# Nanobody variants against a Bro-N domain-containing protein

Our target was a Bro-N domain-containing protein from Bacillales.

The target sequence, possibly a single domain: MAAEQRLSQVLTKKLGYYVPISEIGYETIWFMKDEVDNKLIPPQIIEHLAQPIIANSASFTDADGNYYLVIIIEIGLPEPYEVWLVNDEIVSDFLGDVD

The starting nanobody, numbered sequentially rather than by an antibody scheme: QLQLVESGGGLVQPGGSLRLSCAASGFSYIVYAMAWVRQPHGKGLEYIATISSTGSSTWYSDSVKGRFTISRDNAKNTLYLQMNSLKPEDTAMYYCAKTTGYEPTEESISYKGQGTQVTVSS

The two are predicted to dock like this:
């Protein structure tokens, strides 16, 4: 639920229309620490985490076919780590002016 | 729309080779570990090979180890299975699967394609 609420809130601001939780997909993803893409999860985040890494993901596809994904890691961290992807590309400054 | 579309199956003689492909779309392919699973007619699903999201780690069942090779091309969102030294017991429907973890269990499969038939017969 937290990942879906986060995606709904951020996309509602970014897209300029309400993105309801009912339109948002959710999955738990397990990563192995020694094979995860460091662009996705940096080493300085990985070093704090247990094996396997447990991540929550939320996704939404807009009317134009753009695919949004947030991956959130909370367990084992003092503050949540987030990474945003749009159309299979990591967008490091996705939050920009939203927060 | 999430899609996994398998191709490359067919009829082949024992000792022959086939290369299966799986085209992925509608999700962030680079995030997920992928697998090939197979189902012989009238039997349950069998995990045969898995590959990590980066392609750096692979796993094979004992039934195919040394004969089959899983690979992925993350630039093309495509998964492959090279099958060599095929045996009649390899006859099955072969499925590409998106997984949420490394453990080869049915619970880790989040989506499975429609499959491609492989038949090994003289």
């Amino acid at each position: 639920m937290a990942a879906e609420q986060r995606l709904s809130q951020v996309l509602t601001k970014k897209l300029g229309y309400y993105v309801p939780i009912s339109e948002i997909g959710y999955e738990t993803i397990w990563f192995m620490k020694d094979e995860v893409d460091n662009k996705l999860i940096p080493p300085q985040i990985i070093e704090h985490l247990a094996q396997p890494i447990i991540a929550n993901s939320a996704s939404f596809t807009d009317a134009d076919g753009n695919y949004y994904l947030v991956i959130i890691i909370e367990i084992g961290l003092p503050e949540p780590y987030e990474v945003w992807l749009v159309n299979d590309e990591i967008v490091s400054d996705f939050l920009g002016d939203v927060d | 729309q999430l899609q996994l579309v398998e191709s490359g199956g067919g009829l082949v003689q024992p000792g022959g080779s086939l290369r299966l492909s799986c085209a992925a779309s509608g999700f962030s392919y680079i995030v997920y570990a992928m697998a090939w699973v197979r189902q012989p007619h009238g039997k349950g699903l069998e995990y045969i090979a898995t590959i990590s999201s980066t392609g750096s780690s692979t796993w094979y069942s004992d039934s195919v180890k040394g004969r089959f090779t899983i690979s992925r091309d993350n630039a093309k969102n495509t998964l492959y299975l090279q099958m060599n030294s095929l045996k009649p017991e390899d006859t099955a429907m072969y499925y590409c699967a998106k997984t949420t973890g490394y453990e080869p269990t049915e619970e880790s499969i989040s989506y499975k394609g429609q499959g491609t038939q492989v038949t090994v017969s003289s």

Every structure and binding outcome here was computed, and none was measured in an experiment.

## CDR1 and CDR3 along the target's strands

Had the binder taken on S28R and Y102K together, the predicted result would have been a loss of binding relative to the start. Binder S28, in the CDR1 loop, had rested against target D88, and binder Y102, in CDR3, against target M32. With both replaced, the nanobody could not be placed reliably. You might have expected an arginine to suit a nearby aspartate, but no benefit showed, and we could not tell which mutation did the harm. The start remained the best design so far.

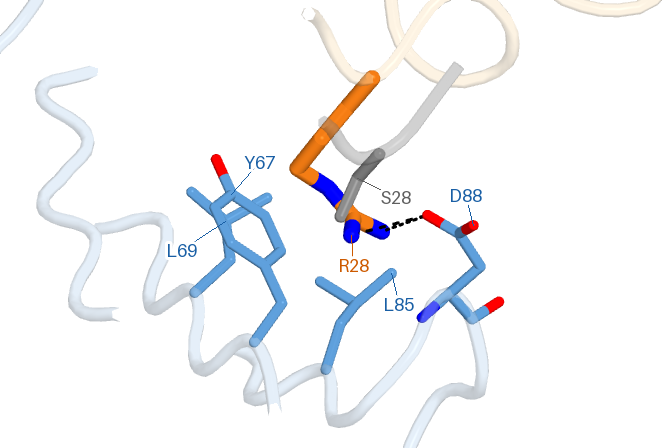
Binder mutation S28R, with the old side chain in gray, the new one in orange, and target Y67, L69, L85 and D88 in blue. In every panel, a dashed line is a polar contact in that particular model; a bond that most other predictions lack is treated as absent in the text.

For V31Y, the predicted outcome was a binder likely looser than the start. Binder V31 had nestled against target F31 and I71, both hydrophobic strand residues, and the tyrosine variant had no dependable binding position. A reasonable inference was that this patch had room for a compact nonpolar group, but not for a ring tipped with a hydroxyl.

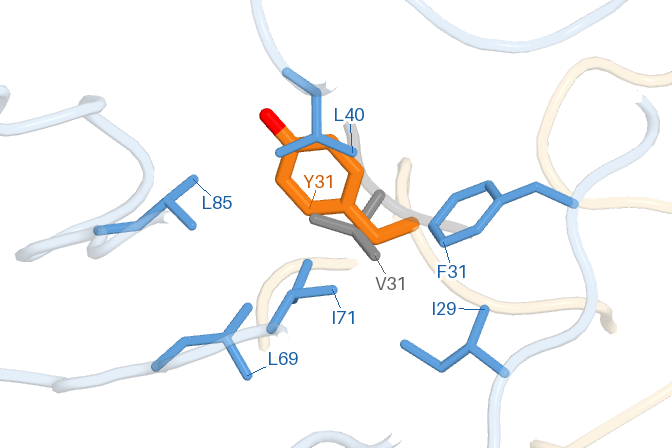
Binder mutation V31Y among target I29, F31, L40, L69, I71 and L85.

The T100S variant looked, in the prediction, like a worse binder than the start. Binder T100, in CDR3, had formed a backbone-to-backbone hydrogen bond with target W30. Serine has the same backbone, yet the arrangement of the complex became uncertain. Perhaps threonine's extra methyl group had helped hold the loop where that bond could form.

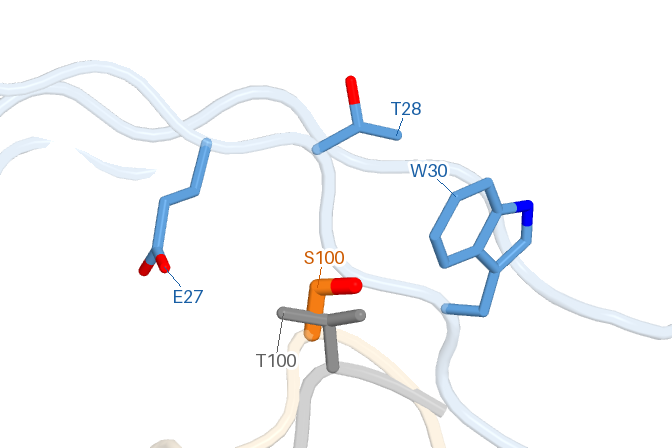
Binder mutation T100S beside target E27, T28 and W30.

With Y29F and T100I together, predicted target engagement was comparable to that of the start. Binder I100 kept the backbone bond to target W30 and added packing against target E27. Meanwhile, binder Y29 had made a backbone hydrogen bond to target D88, whereas F29 only grazed that residue. A gain and a loss may have cancelled, and neither mutation was carried forward.

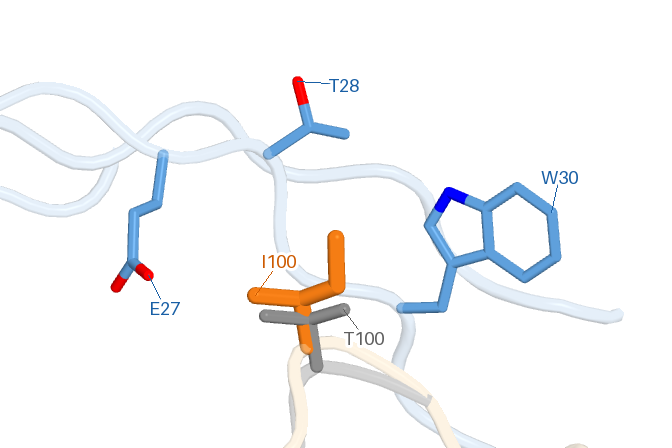
Binder mutation T100I with target E27, T28 and W30.

Had the binder taken on T100L alone, the expected result would have been an improvement in binding. Leucine preserved the backbone bond to target W30 and also lay against both E27 and W30. Notice that even a charged residue like glutamate offers carbon atoms for a nonpolar neighbour to lean on. The added packing probably explained the gain, and this became the best design so far.

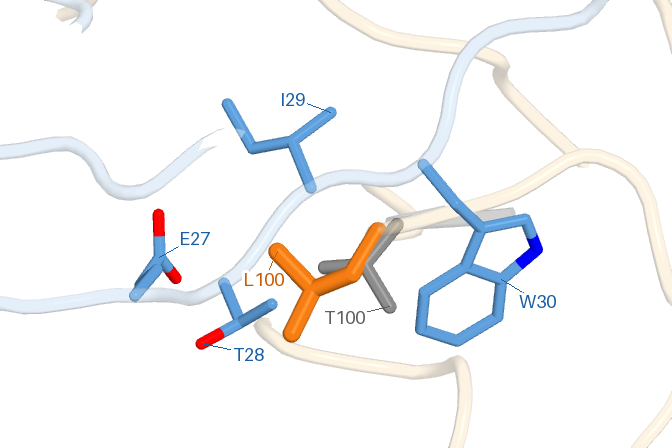
Binder mutation T100L alongside target E27, T28, I29 and W30.

For G101D, added to that leucine design, the prediction was a far looser binder. Binder G101 had only brushed target W30, and with aspartate there was no trustworthy placement. So faint a contact could hardly explain the loss. Glycine, however, fits tight spaces and permits unusual backbone angles, and either property might have mattered right beside the backbone bond of binder L100.

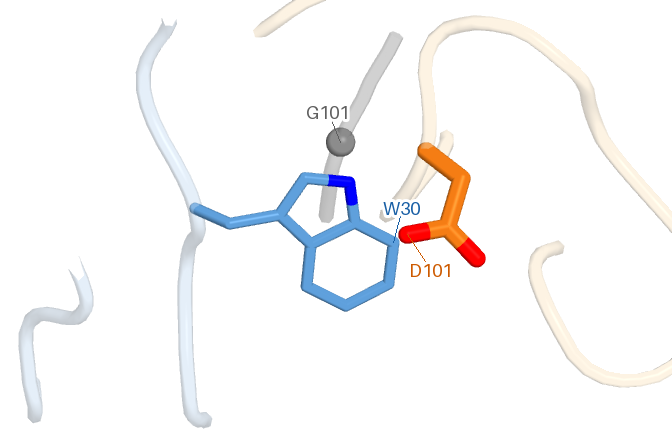
Binder mutation G101D near target W30, with the variant laid onto the earlier design's pose.

The K98Q variant looked like a much worse binder than the best design so far, as computed. Binder K98, at the base of CDR3, had formed a salt bridge with target E27. Glutamine can donate hydrogen bonds but carries no positive charge, and the variant found no convincing fit. That suggested the charge pairing was central to this interface.

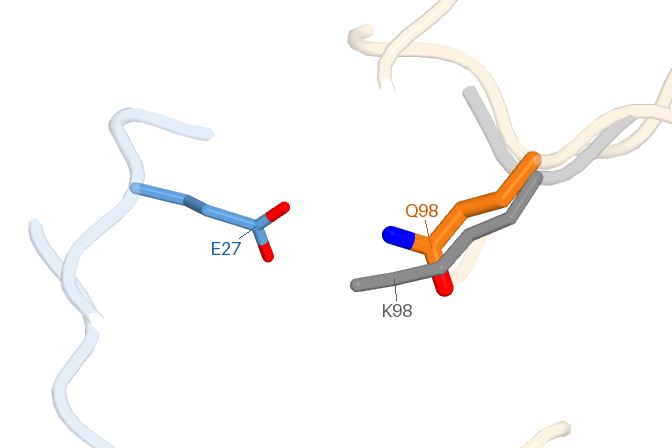
Binder mutation K98Q and target E27, with the variant superimposed on the earlier design's pose.

## CDR1 at target D88, and CDR2 at the acidic loop

The modelled effect of S28V was a sharp reduction in target engagement. Binder S28 had sat against D88, in a target loop, and the valine design could not be positioned with confidence. Valine is only modestly larger than serine, but its branched, nonpolar side chain may have been awkward so close to a carboxylate.

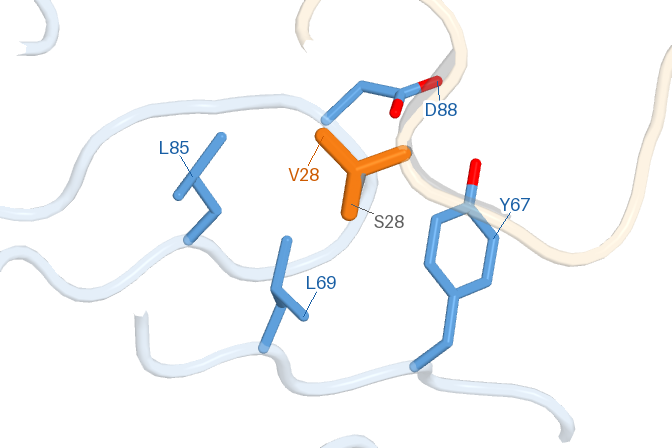
Binder mutation S28V, laid onto the earlier design's pose, with target Y67, L69, L85 and D88.

Had the binder taken on S28F instead, the predicted result would have been a large loss of binding. The serine's contact with target D88 again gave way to an unresolved complex, even though target Y67, L69 and L85 offered nonpolar surface nearby. Taken with valine, and less cleanly with the earlier arginine, this pointed to a position with little spare room.

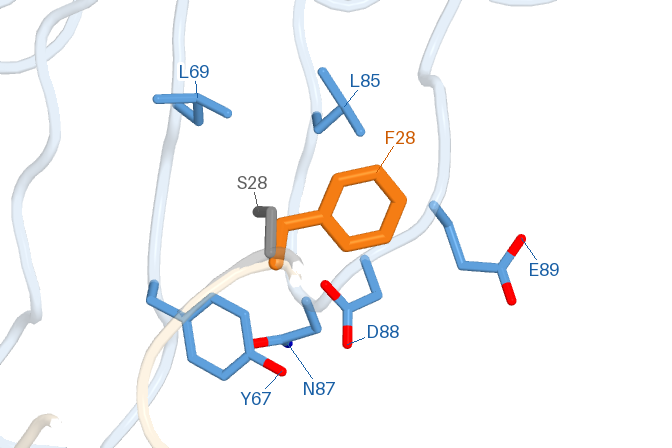
Binder mutation S28F, overlaid on the earlier design's pose, near target Y67, L69, L85 and D88.

For S56Y, in CDR2, the computed outcome was a binder likely looser than the best design so far. Binder S56 had just skimmed D34 and E35 in an acidic target loop, and tyrosine made no consistent contact at all. Nearby, binder T54 lost its hydrogen bond to the backbone of target E35. The ring seemed to have disturbed a neighbour while contributing nothing itself.

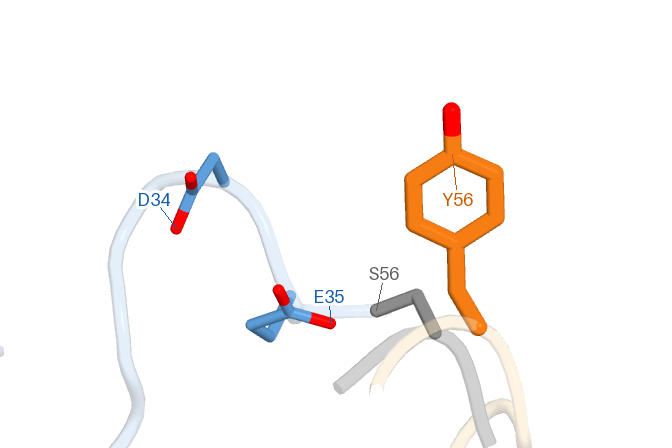
Binder mutation S56Y with target D34 and E35.

The Y29I variant looked like a worse binder in the prediction. The backbone hydrogen bond from binder Y29 to target D88 disappeared, and isoleucine held no lasting contact. Elsewhere, binder S28 gained packing against target Y67 and a hydrogen bond to D88, and binder Y32 settled against target E27, while binder T54 came away from target V36. So new contacts did not guarantee a better design. The branched side chain may have shifted CDR1, and the design carrying only T100L stayed ahead.

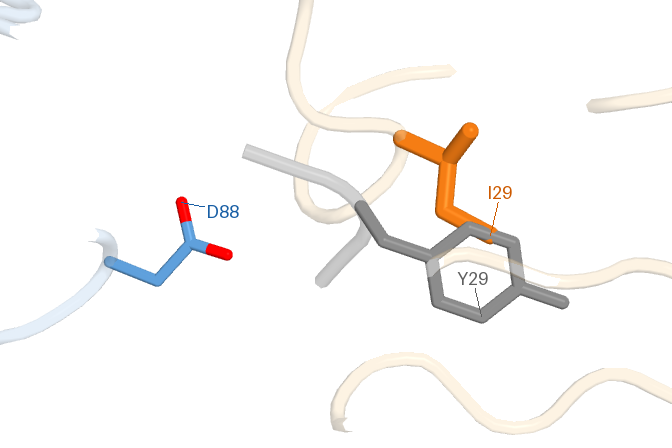
Binder mutation Y29I with target D88.

With T54Y and S108V together, predicted target engagement was greatly reduced. Binder T54 had hydrogen-bonded to the backbone of target E35 and leaned on V36 and D37, while binder S108, in CDR3, had scarcely reached target W30. The double mutant had no well-defined placement. Losing the short, well-fitted threonine was the more obvious suspect, although neither mutation was tried alone.

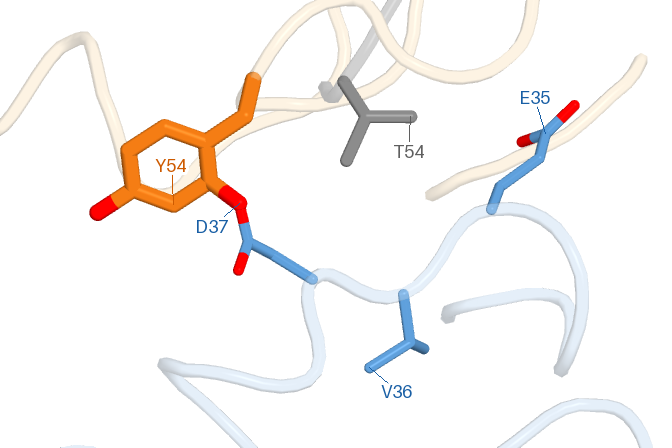
Binder mutation T54Y beside target E35, V36 and D37.

Had the binder taken on G26L and I30S together, the predicted result would have been a large improvement in binding. Binder G26 had hardly met target Y67, whereas leucine packed against that aromatic residue. Binder I30 had made only glancing contact with target L85 and D88, whereas serine hydrogen-bonded to D88 through both its backbone and its side chain. A small hydroxyl-bearing residue is a natural partner for a carboxylate.

There were costs: binder Y29 lost its backbone bond to target D88, binder Y32 its hydrogen bond to target E27, and binder T54 its packing against target V36. The new CDR1 contacts apparently outweighed them, though this design could not divide the credit between the mutations. Both joined T100L in the new best design so far.

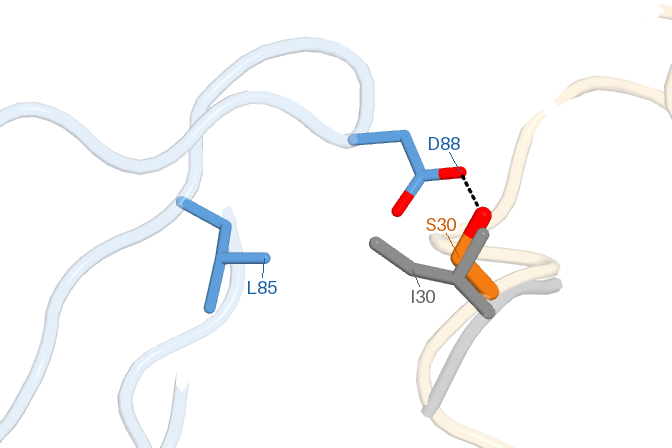
Binder mutation I30S with target L85 and D88.

## CDR3 at target E27 and W30

For Y29F with L100I, the predicted outcome was a binder likely looser than that new best. Binder position 29 only grazed target D88 with either ring, and I100, like L100, lay against target E27 and kept the backbone bond to W30. The local contacts therefore did not explain the decline. Farther away, binder T54 lost its bond to the backbone of target E35, possibly reflecting a small shift in how the nanobody sat.

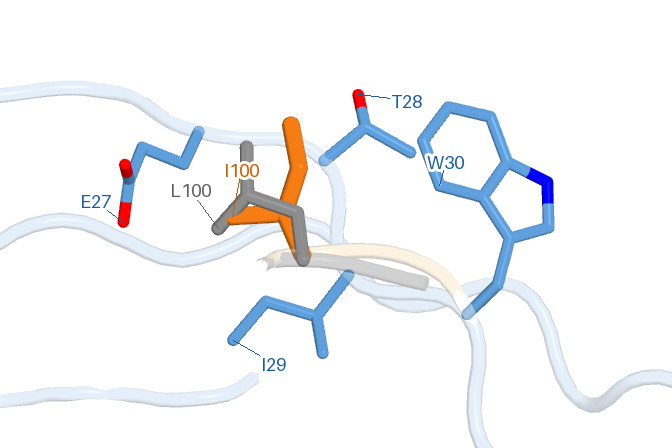
Binder mutation L100I alongside target E27, T28, I29 and W30.

The G101T variant looked, by computation, like a far worse binder than the best design so far. Where glycine had lightly touched target W30, threonine left no reliable picture of the complex. A charged and a neutral replacement had now both fared badly, which suggested a need for glycine's small size or flexibility, beyond any problem with charge.

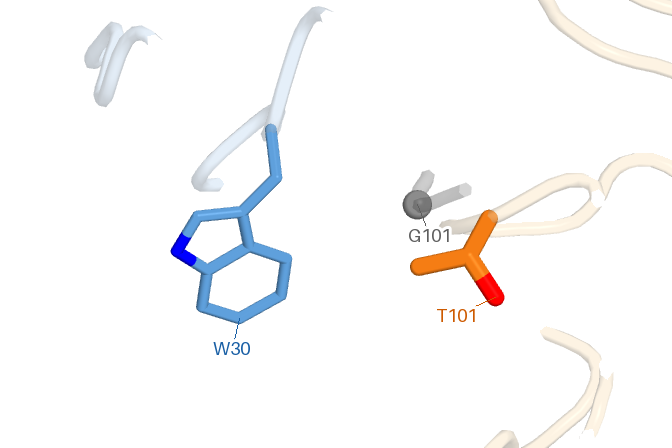
Binder mutation G101T near target W30, with the variant placed on the earlier design's pose.

The predicted effect of K98Q with S110Q was a steep fall in target engagement. Both binder residues had held target E27, K98 through a salt bridge and S110 through a hydrogen bond, and the variant could not be seated with any certainty. Because K98Q alone had already been very damaging in an earlier design, we learned little about S110Q itself.

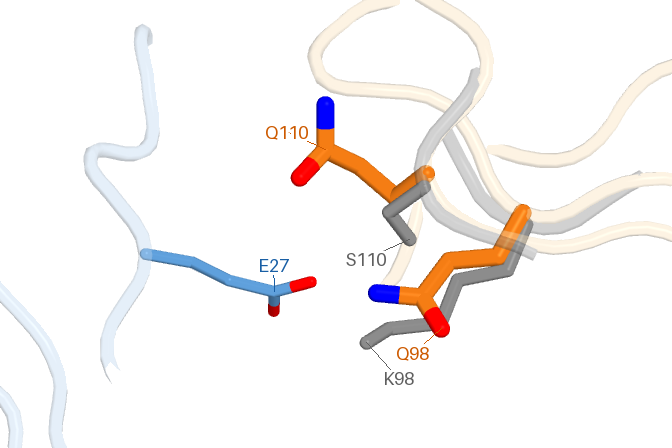
Binder mutations S110Q and K98Q around target E27, with the variant laid onto the earlier design's pose.

## The serines facing target D88

Had the binder taken on S30G, the expected result would have been a severe loss of binding. Binder S30 had bonded to target D88 through backbone and side chain, while glycine kept no stable target contact. The bond from binder T54 to the backbone of target E35 went too. Since L26 was still present, this design isolated the value of the serine, which probably steadied the loop as well as supplying a hydroxyl.

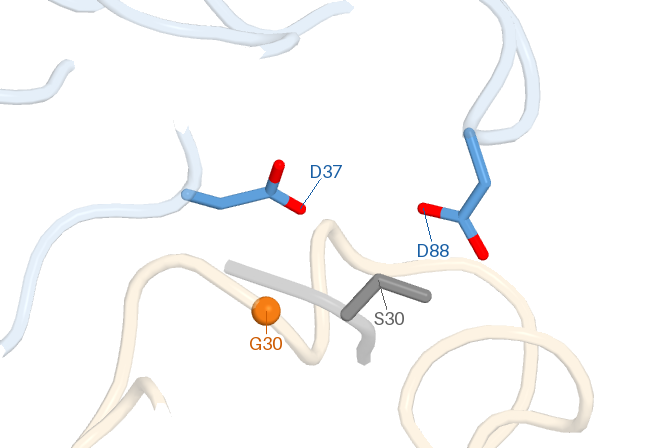
Binder mutation S30G with target D37 and D88.

For S28F with L100T, the prediction was a much looser binder than the best design so far. Binder S28 had rested on target D88, and binder L100 had packed against target E27 while bonding to the backbone of W30. No credible binding arrangement remained. This agreed with the earlier single mutations, in which serine had outranked phenylalanine at 28 and leucine had outranked threonine at 100.

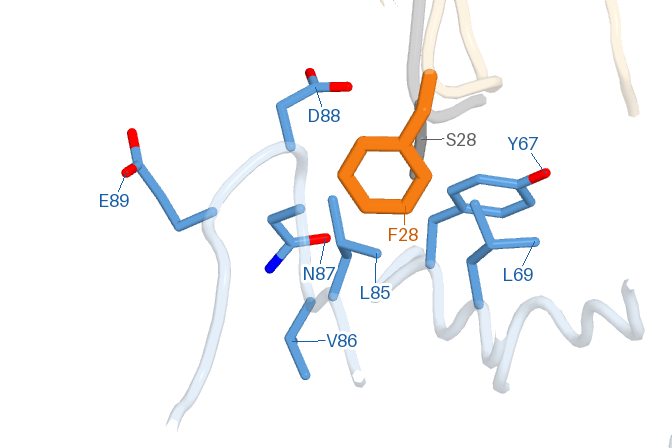
Binder mutation S28F among target Y67, L69, L85, D88 and their neighbours.

## The whole interface

The best design overall carried G26L, I30S and T100L. Its predicted binding was far better than that of the start, although the modelled interface was only moderately certain.

Its sequence was: QLQLVESGGGLVQPGGSLRLSCAASLFSYSVYAMAWVRQPHGKGLEYIATISSTGSSTWYSDSVKGRFTISRDNAKNTLYLQMNSLKPEDTAMYYCAKTLGYEPTEESISYKGQGTQVTVSS

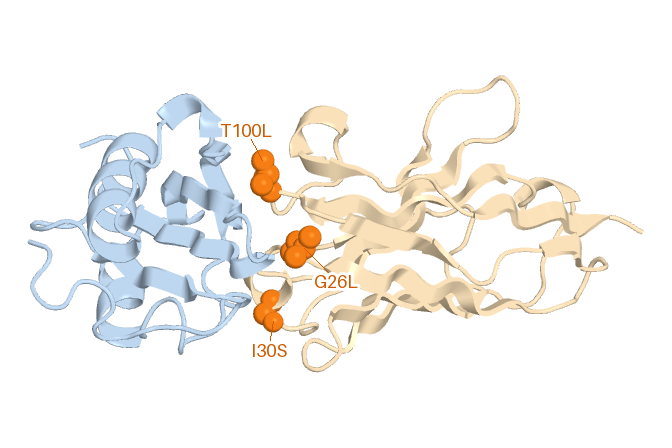
The whole final complex, with the target in pale blue, the binder in pale orange, and the side chains that differ from the start as orange spheres.

So what did this target want from a binder? Around CDR3, the predictions favored a positive charge at binder 98 to pair with target E27, accompanied by a hydrogen bond from binder S110. They favored leucine at 100, combining packing with a backbone bond to target W30, and glycine at 101.

In CDR1, they favored small polar residues facing target D88, with serine at both binder 28 and 30. Binder L26 lay against target Y67, though its contribution was never isolated. Compact, nonpolar binder V31 fitted among target F31, L40, L69 and I71, and binder Y32 rested on target I29. Neither replacement of binder Y29 appeared in an improved design.

In CDR2, short hydroxyl-bearing residues met the acidic loop. Binder S52 and S57 touched target E35, with S57 also hydrogen-bonding to it, although neither was varied. Binder T54 bonded to the backbone of E35 and leaned on target D37.

The predictions argued against larger side chains at binder 28, 31, 56 and probably 54, against replacing G101, and against removing the charge of K98 or the side chain of S30. They favored added nonpolar bulk in selected places along the target's strands, and small polar side chains wherever the binder met its acidic loops.